The target was the NADPH-dependent ferric siderophore reductase from Rhizobium, possibly just one domain of it.

Target sequence: MVATDFDWYLLVGDETALAAIGRRLEELPASAHALVVAEVAGPEEEQALESKARLTTLWLHRSAAPAGTTDQLDQALRGLTLPVGDGYVWIACETLIAKRLRAIMVDERQHPKAWIIAAAGYWKRGQADFHETHGD

Starting nanobody (VHH), numbered sequentially along the chain: QVQLVESGGGLVRTGGSLRLSCAASGSGSSILLAKWYRQAPGLQREWIATIFNSGAVYYASSVEGRFTGSRENEETVYLYLNNLEPEDTAVYYCEVLIQRTHEQYWGQGTQVTVSS

Folding the sequences together gives this model.
Amino acid sequence: MVATDFDWYLLVGDETALAAIGRRLEELPASAHALVVAEVAGPEEEQALESKARLTTLWLHRSAAPAGTTDQLDQALRGLTLPVGDGYVWIACETLIAKRLRAIMVDERQHPKAWIIAAAGYWKRGQADFHETHGD
Amino acid sequence: QVQLVESGGGLVRTGGSLRLSCAASGSGSSILLAKWYRQAPGLQREWIATIFNSGAVYYASSVEGRFTGSRENEETVYLYLNNLEPEDTAVYYCEVLIQRTHEQYWGQGTQVTVSS
């Protein structure tokens, strides 16, 4: 469910988030301004995104670099001119990247924490066998 | 209105170098980022580099180590093409995203031809 009473929406992620981003865009009212910042491998991975809202999409490319190994999203979030009014920010990346991007919005851009959702990443770089048990 | 001009292409021998330029002009033309692409005959457009207003540059693996992107100023970026090979023959395009408006503009393309 996407909050629908904001002036603008910033949706940030990689190719694994594109379907979720698309669903959120479909829920936005025509009065909103939606900004999408998405990193994919190359132009062939871009998808047509549509919304009733005024939509701006910034595609970033990483070529052969693995997902989660660049800081292009960081650069984009630092450089964007955010629209006027109240904004809702949704970040859907690998867990450590999402935390880093949230920190940019909070600490560098001074965006209200209550209006940022950083959905934890779908995977962690490294091993899935980090057994967070105390019986070691 | 923003206008975008690419230049610097031409004919060069294998092993040669060129400098491509991409310049925005017009009111409010400061660039947030510029992306360089190329398209060889019969192939799809290939992304090759992104240059941010911070000066950070990201490269496709196919050109990393040979091509260097840089930002000259708020409205102009360069792409230095070194150690060129015939496979680098293509029309090179610049796409910029304007920082204030987030409008995206493409240049007309500049031909690079690498002869053996």

All structures and binding effects described here were computed, and none was measured.

## Variant 1: L32F

On this prediction, L32F made binding stronger. In the binder's CDR1, L32 had rested against target G79 and L80. Phenylalanine kept those contacts and also reached target A76. Small residues such as alanine and glycine leave room on a helix surface, which the larger nonpolar side chain probably covered more fully. The edit was carried forward into the running best.

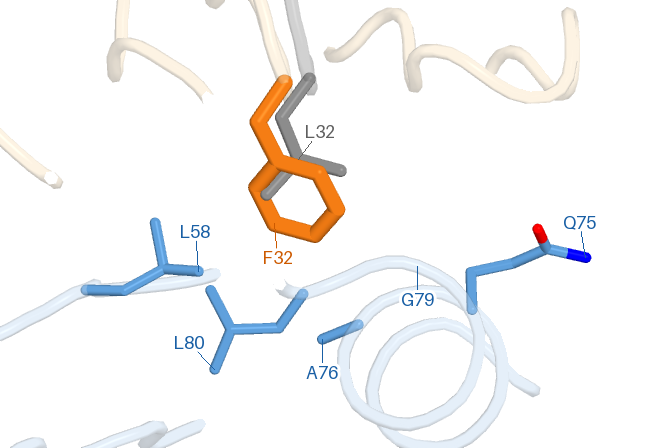
L32F beside target L58, Q75, A76, G79 and L80, with the old side chain in gray, the new one in orange and target residues in blue. Here and below, any dashes link polar atoms that lie close in one sampled model; a bond that most other predictions lack is treated as absent in the text.

## Variant 2: Y58R

The takeaway for Y58R was that predicted binding deteriorated. The CDR2 tyrosine had hydrogen-bonded to target D71 while lying against D71, Q72 and Q75. Arginine formed a salt bridge with D71, but of that packing it kept only Q72. An exposed charge pair competes with water, and it may not have repaid the lost ring contacts. Y58 stayed.

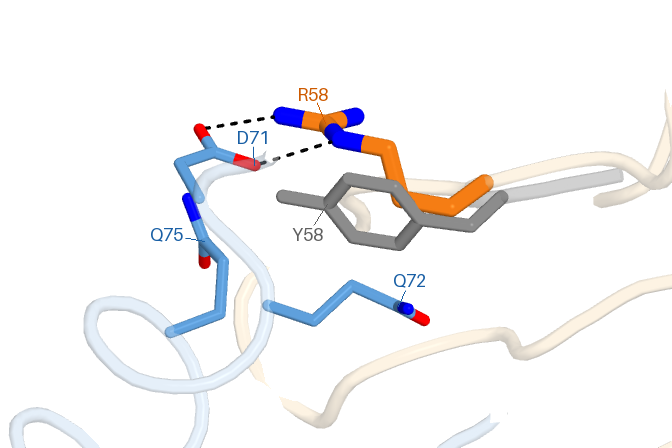
Y58R with target D71, Q72 and Q75.

## Variant 3: N53R

Under the N53R variant, the modelled interaction with the target was essentially unaffected. N53, in CDR2, had only grazed target G79, and arginine found no lasting partner. There seemed to be little to lose or gain here, and the edit was dropped.

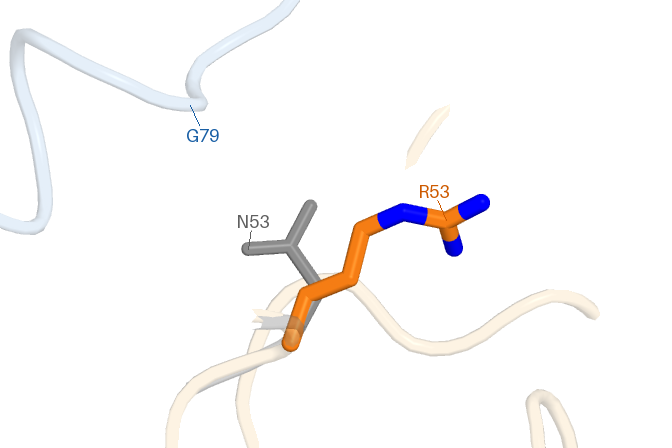
N53R near target G79.

## Variant 4: T50I

The computed binding call for T50I was a large loss. T50, in CDR2, had just brushed target Q72, and isoleucine made similarly faint contact with target L60. The whole binder shifted, however: its F32 left target A76 and G79 for T56, and its Y37 lost target P43. The bulkier, wholly nonpolar side chain may not have fitted the original arrangement. T50 was retained.

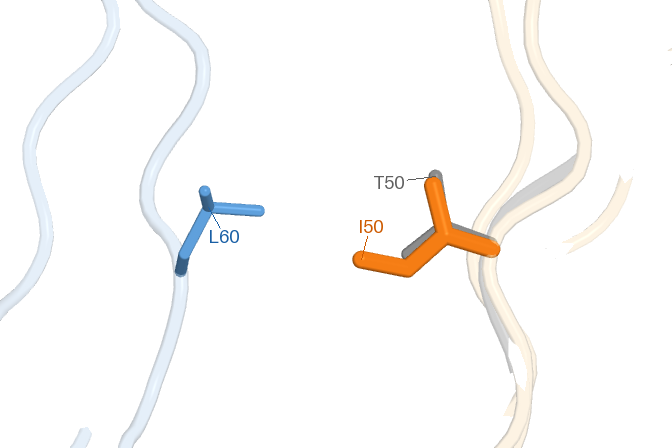
T50I near target L60, with the old binder laid onto the new pose.

## Variant 5: L33F

The L33F variant was compared with the running best, and its predicted binding was judged about equivalent. The CDR1 leucine had sat against target L58, and phenylalanine touched L60 as well. The contacts did not explain why this wider hydrophobic coverage brought no benefit. L33 was kept.

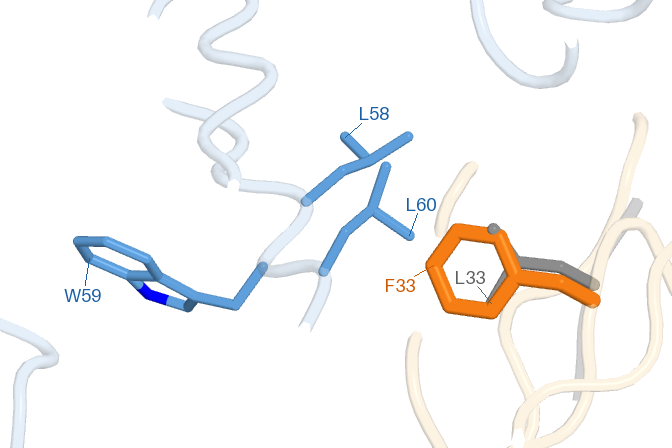
L33F with target L58, W59 and L60.

## Variant 6: Q99I

On this prediction, Q99I made little difference to binding. Q99, in CDR3, had hydrogen-bonded to target T81 and to the backbone of target G79. Isoleucine has no polar side-chain group, but it bonded to T81 through its own backbone. The glutamine's bonds may have been worth little more than the bonds to water they replaced. The edit was not adopted.

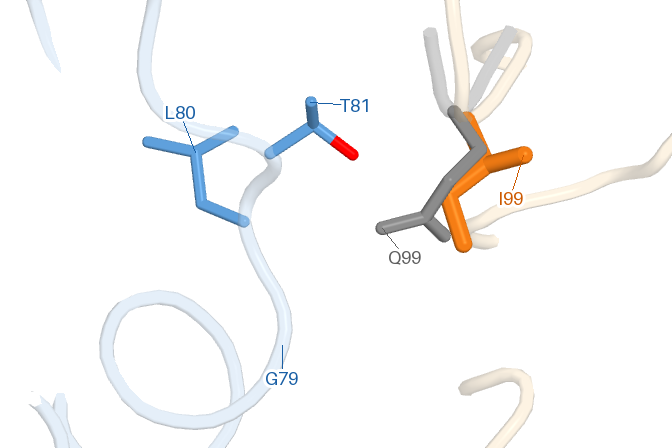
Q99I with target G79, L80 and T81.

## Variant 7: F52Y

For F52Y, the computed result was that binding deteriorated. F52, in CDR2, had lain against Q75 and A76 on the target helix. Tyrosine kept both and added packing and a hydrogen bond with target Q72, so the contacts alone did not account for the loss. Possibly the hydroxyl cost more to strip of water and accommodate than its bond returned. F52 stayed.

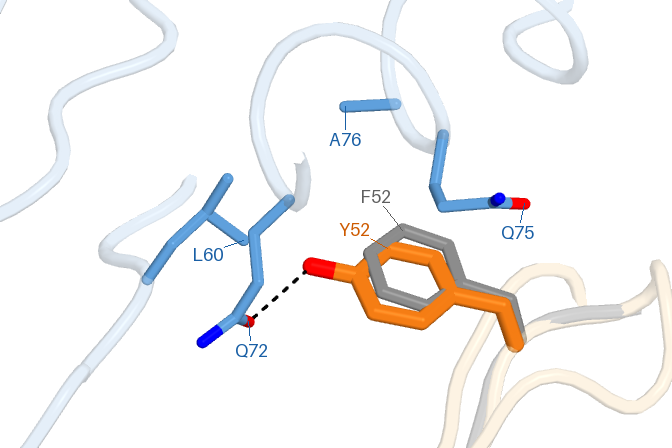
F52Y with target L60, Q72, Q75 and A76.

## Variant 8: T50S

With T50S, the predicted interaction was practically unaffected. Serine skimmed target Q72 just as threonine had. Taken with T50I, this suggested that the CDR2 position could lose a methyl group but needed to stay small, and perhaps polar. The running best kept T50.

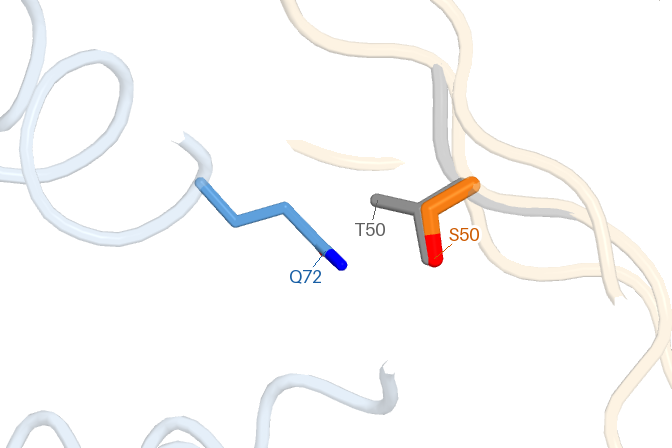
T50S near target Q72.

## Variant 9: L97F

The modelled binding call for L97F was a gain. In CDR3, L97 had been in contact only with target L58. Phenylalanine spanned T56 and L58 on the target strand and reached L80 in the loop after the helix. The ring probably buried more of this largely hydrophobic patch. L97F joined L32F in the running best.

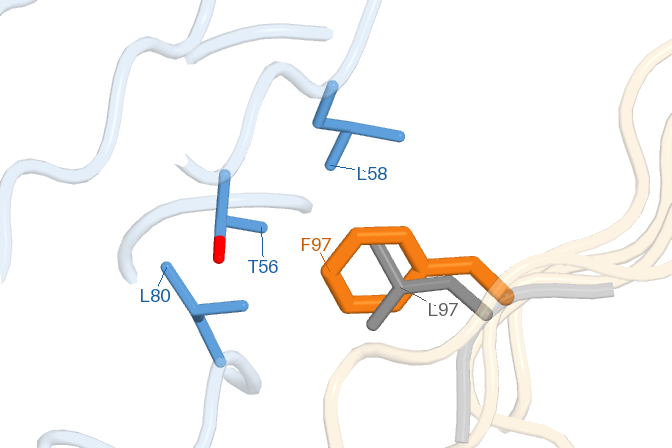
L97F with target T56, L58 and L80.

## Variant 10: F32Q

Set against the running best, F32Q was predicted to bind worse. The CDR1 phenylalanine had covered target A76, G79 and L80, whereas glutamine touched only G79 and made no hydrogen bond. A polar amide was probably a poor match for this nonpolar surface. F32 was retained.

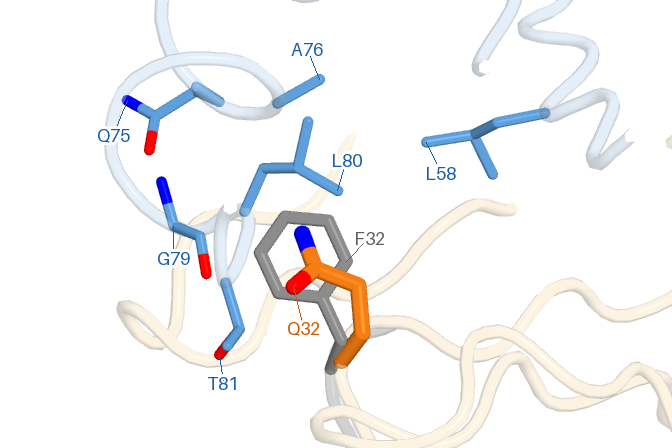
F32Q with target L58, Q75, A76, G79, L80 and T81.

## Variant 11: T101L

On this prediction, T101L left binding much as it was. T101, in CDR3, had made only glancing contact with target R54. The leucine hydrogen-bonded to R54 through its backbone, and neighbouring binder H102 gained contacts with target H33 and T56. The new side chain itself found nothing to pack against, which may explain the lack of benefit. T101 stayed.

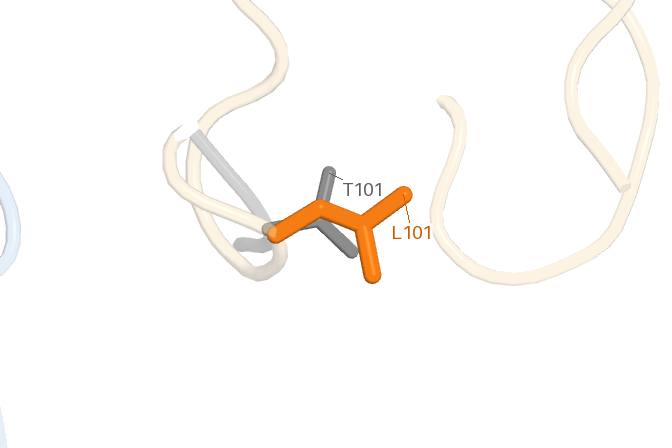
T101L, with no target residue close enough to be drawn.

## Variant 12: F52L

The takeaway for F52L was that predicted binding deteriorated sharply. Leucine kept the phenylalanine's contact with target Q75 but lost A76. Elsewhere, binder A56 came away from target Q75, and framework residues Y37 and W47 lost target P43 and R62, respectively. Hydrophobicity alone was apparently insufficient, and the flat ring may have helped seat the wider interface. The edit was discarded.

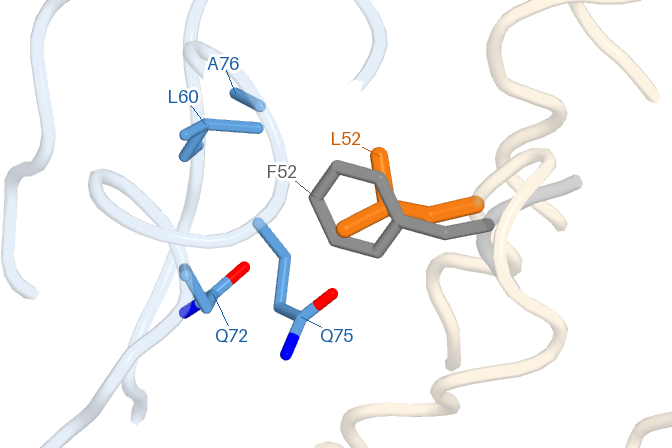
F52L with target L60, Q72, Q75 and A76.

## Variant 13: S54D

Under S54D, the computed interaction with the target was largely unaffected. Serine and aspartate at this CDR2 position both hydrogen-bonded to target Q75. A glutamine amide can donate to either a hydroxyl or a carboxylate, and the added charge found no salt-bridge partner, so the two probably did the same job. S54 was kept.

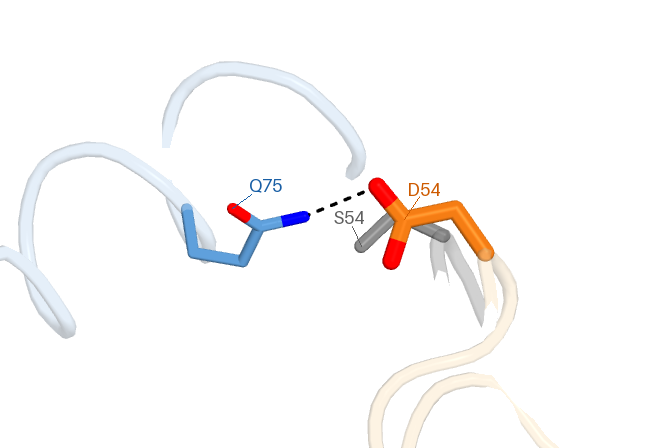
S54D with target Q75.

## Variant 14: T101Y

The predicted binding call for T101Y was no real change. Where threonine had grazed target R54, tyrosine bonded to it through the backbone, as leucine had. The ring made no steady target contact, again suggesting that this CDR3 side chain lay outside the working interface. The edit was not carried forward.

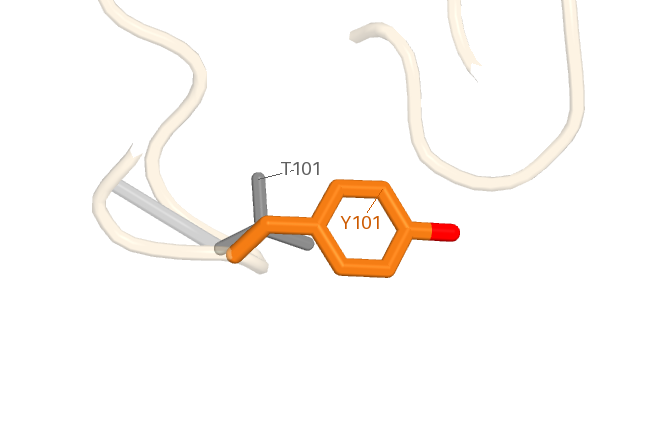
T101Y, with no target residue near enough to be drawn.

## Variant 15: K35F

The K35F variant was weighed against the running best, and its computed binding was judged far worse. K35, in CDR1, had hydrogen-bonded to the backbone of target W59. The variant could not be placed on the target with confidence, so its contacts were unknown. Phenylalanine cannot donate that bond and is much wider than lysine, and either difference could have been responsible. K35 stayed.

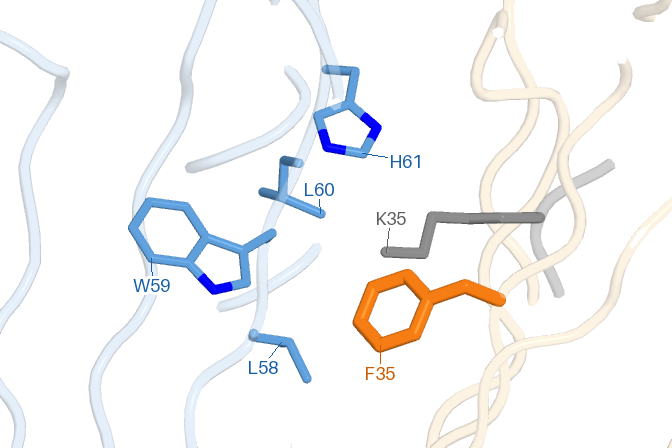
K35F with target L58, W59, L60 and H61.

## Variant 16: L33I

On this prediction, L33I made binding no different to speak of. Isoleucine rested on target L58 as leucine had. Together with L33F, this suggested that the CDR1 position accepted hydrophobic side chains of varied shape. The running best kept L33.

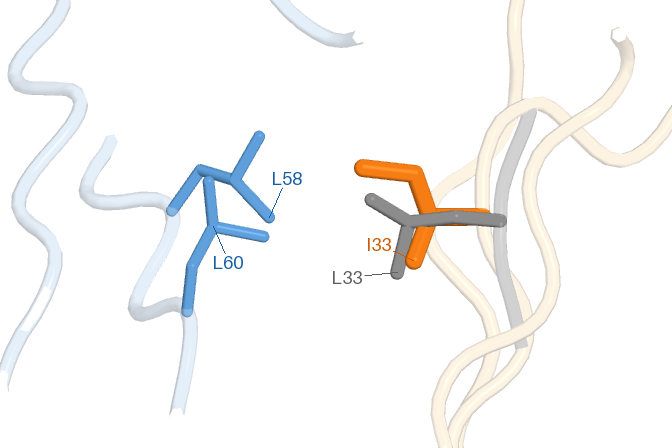
L33I with target L58 and L60.

## Variant 17: F32M

For F32M, predicted binding held about steady. Methionine preserved the phenylalanine's contacts with target A76, G79 and L80 and also touched L58. Position 32 therefore seemed to need nonpolar reach more than an aromatic ring: phenylalanine and methionine both extended to A76, while leucine and glutamine did not. With no clear gain, F32 remained.

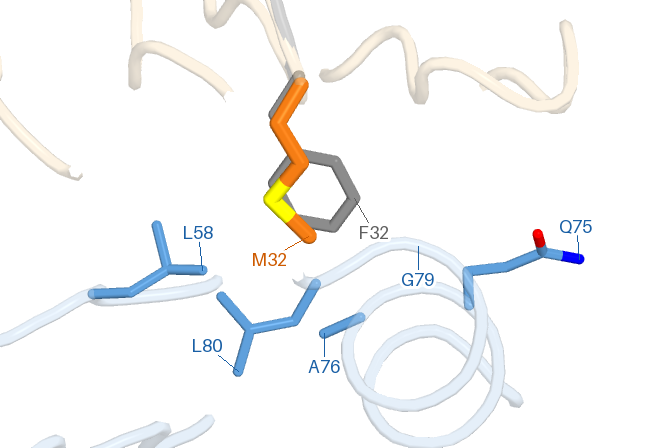
F32M with target L58, Q75, A76, G79 and L80.

## Variant 18: F52N

Under the F52N variant, the modelled interaction was strongly disfavoured. Asparagine hydrogen-bonded to target Q72 but gave up the ring's packing on Q75 and A76. The binder shifted, with its Y37 losing target P43 and H61 and its W47 losing target R62. As with tyrosine, a bond to Q72 came with no advantage, and as with leucine, removing the ring appeared to unsettle the framework contacts. F52 was retained.

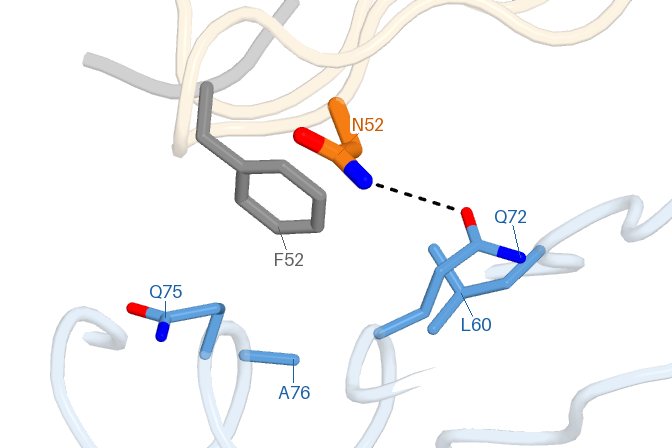
F52N with target L60, Q72, Q75 and A76.

## The best design

The best design overall was L32F/L97F. It was predicted to bind far better than the starting nanobody, and its interface was modelled with confidence.

Final sequence: QVQLVESGGGLVRTGGSLRLSCAASGSGSSIFLAKWYRQAPGLQREWIATIFNSGAVYYASSVEGRFTGSRENEETVYLYLNNLEPEDTAVYYCEVFIQRTHEQYWGQGTQVTVSS

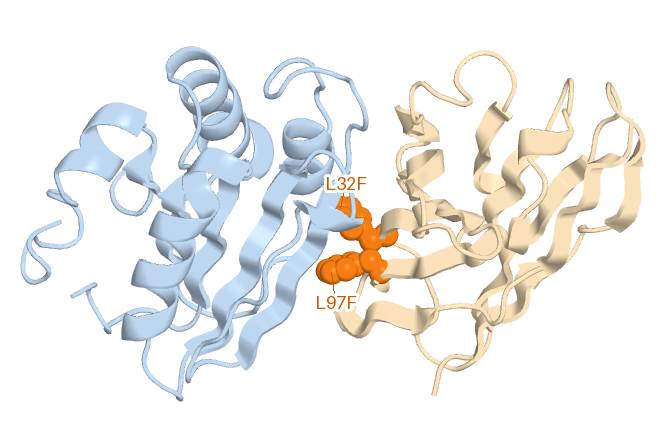
The whole final complex, with the target in pale blue, the binder in pale orange and the side chains changed by L32F/L97F as orange spheres.

## What the predictions favoured

The predictions favoured broad nonpolar coverage of the target's helix end and nearby strand. Binder position 32 did best with phenylalanine or methionine over target A76, G79 and L80, and position 97 with phenylalanine across target T56, L58 and L80. Position 33 accepted leucine, isoleucine or phenylalanine against target L58.

Along the helix, the preferences were narrower. Binder position 52 needed phenylalanine against target Q75 and A76, since every replacement tried lowered predicted binding. At binder position 58, tyrosine's combination of packing and a hydrogen bond to target D71 did better than arginine's salt bridge. Binder K35, bonded to the backbone of target W59, was worth preserving, although only one alternative was tried. Position 50 suited a small residue, threonine or serine.

Framework residues Y37 and W47 lay against target P43 and H61, with W47 also reaching R62 and S63. Neither was edited, so their importance could only be inferred from Y37 losing contacts in several of the poorest variants, sometimes along with W47. Binder positions 53, 54, 99 and 101 tolerated the edits tried without a predicted gain.

The changes to avoid were a polar side chain at binder position 32, isoleucine's extra bulk at 50, phenylalanine at 35, and removing or hydroxylating the ring at 52. New hydrogen bonds and salt bridges did not in themselves improve predicted binding, and both gains came from extending nonpolar packing onto the patch around target L80.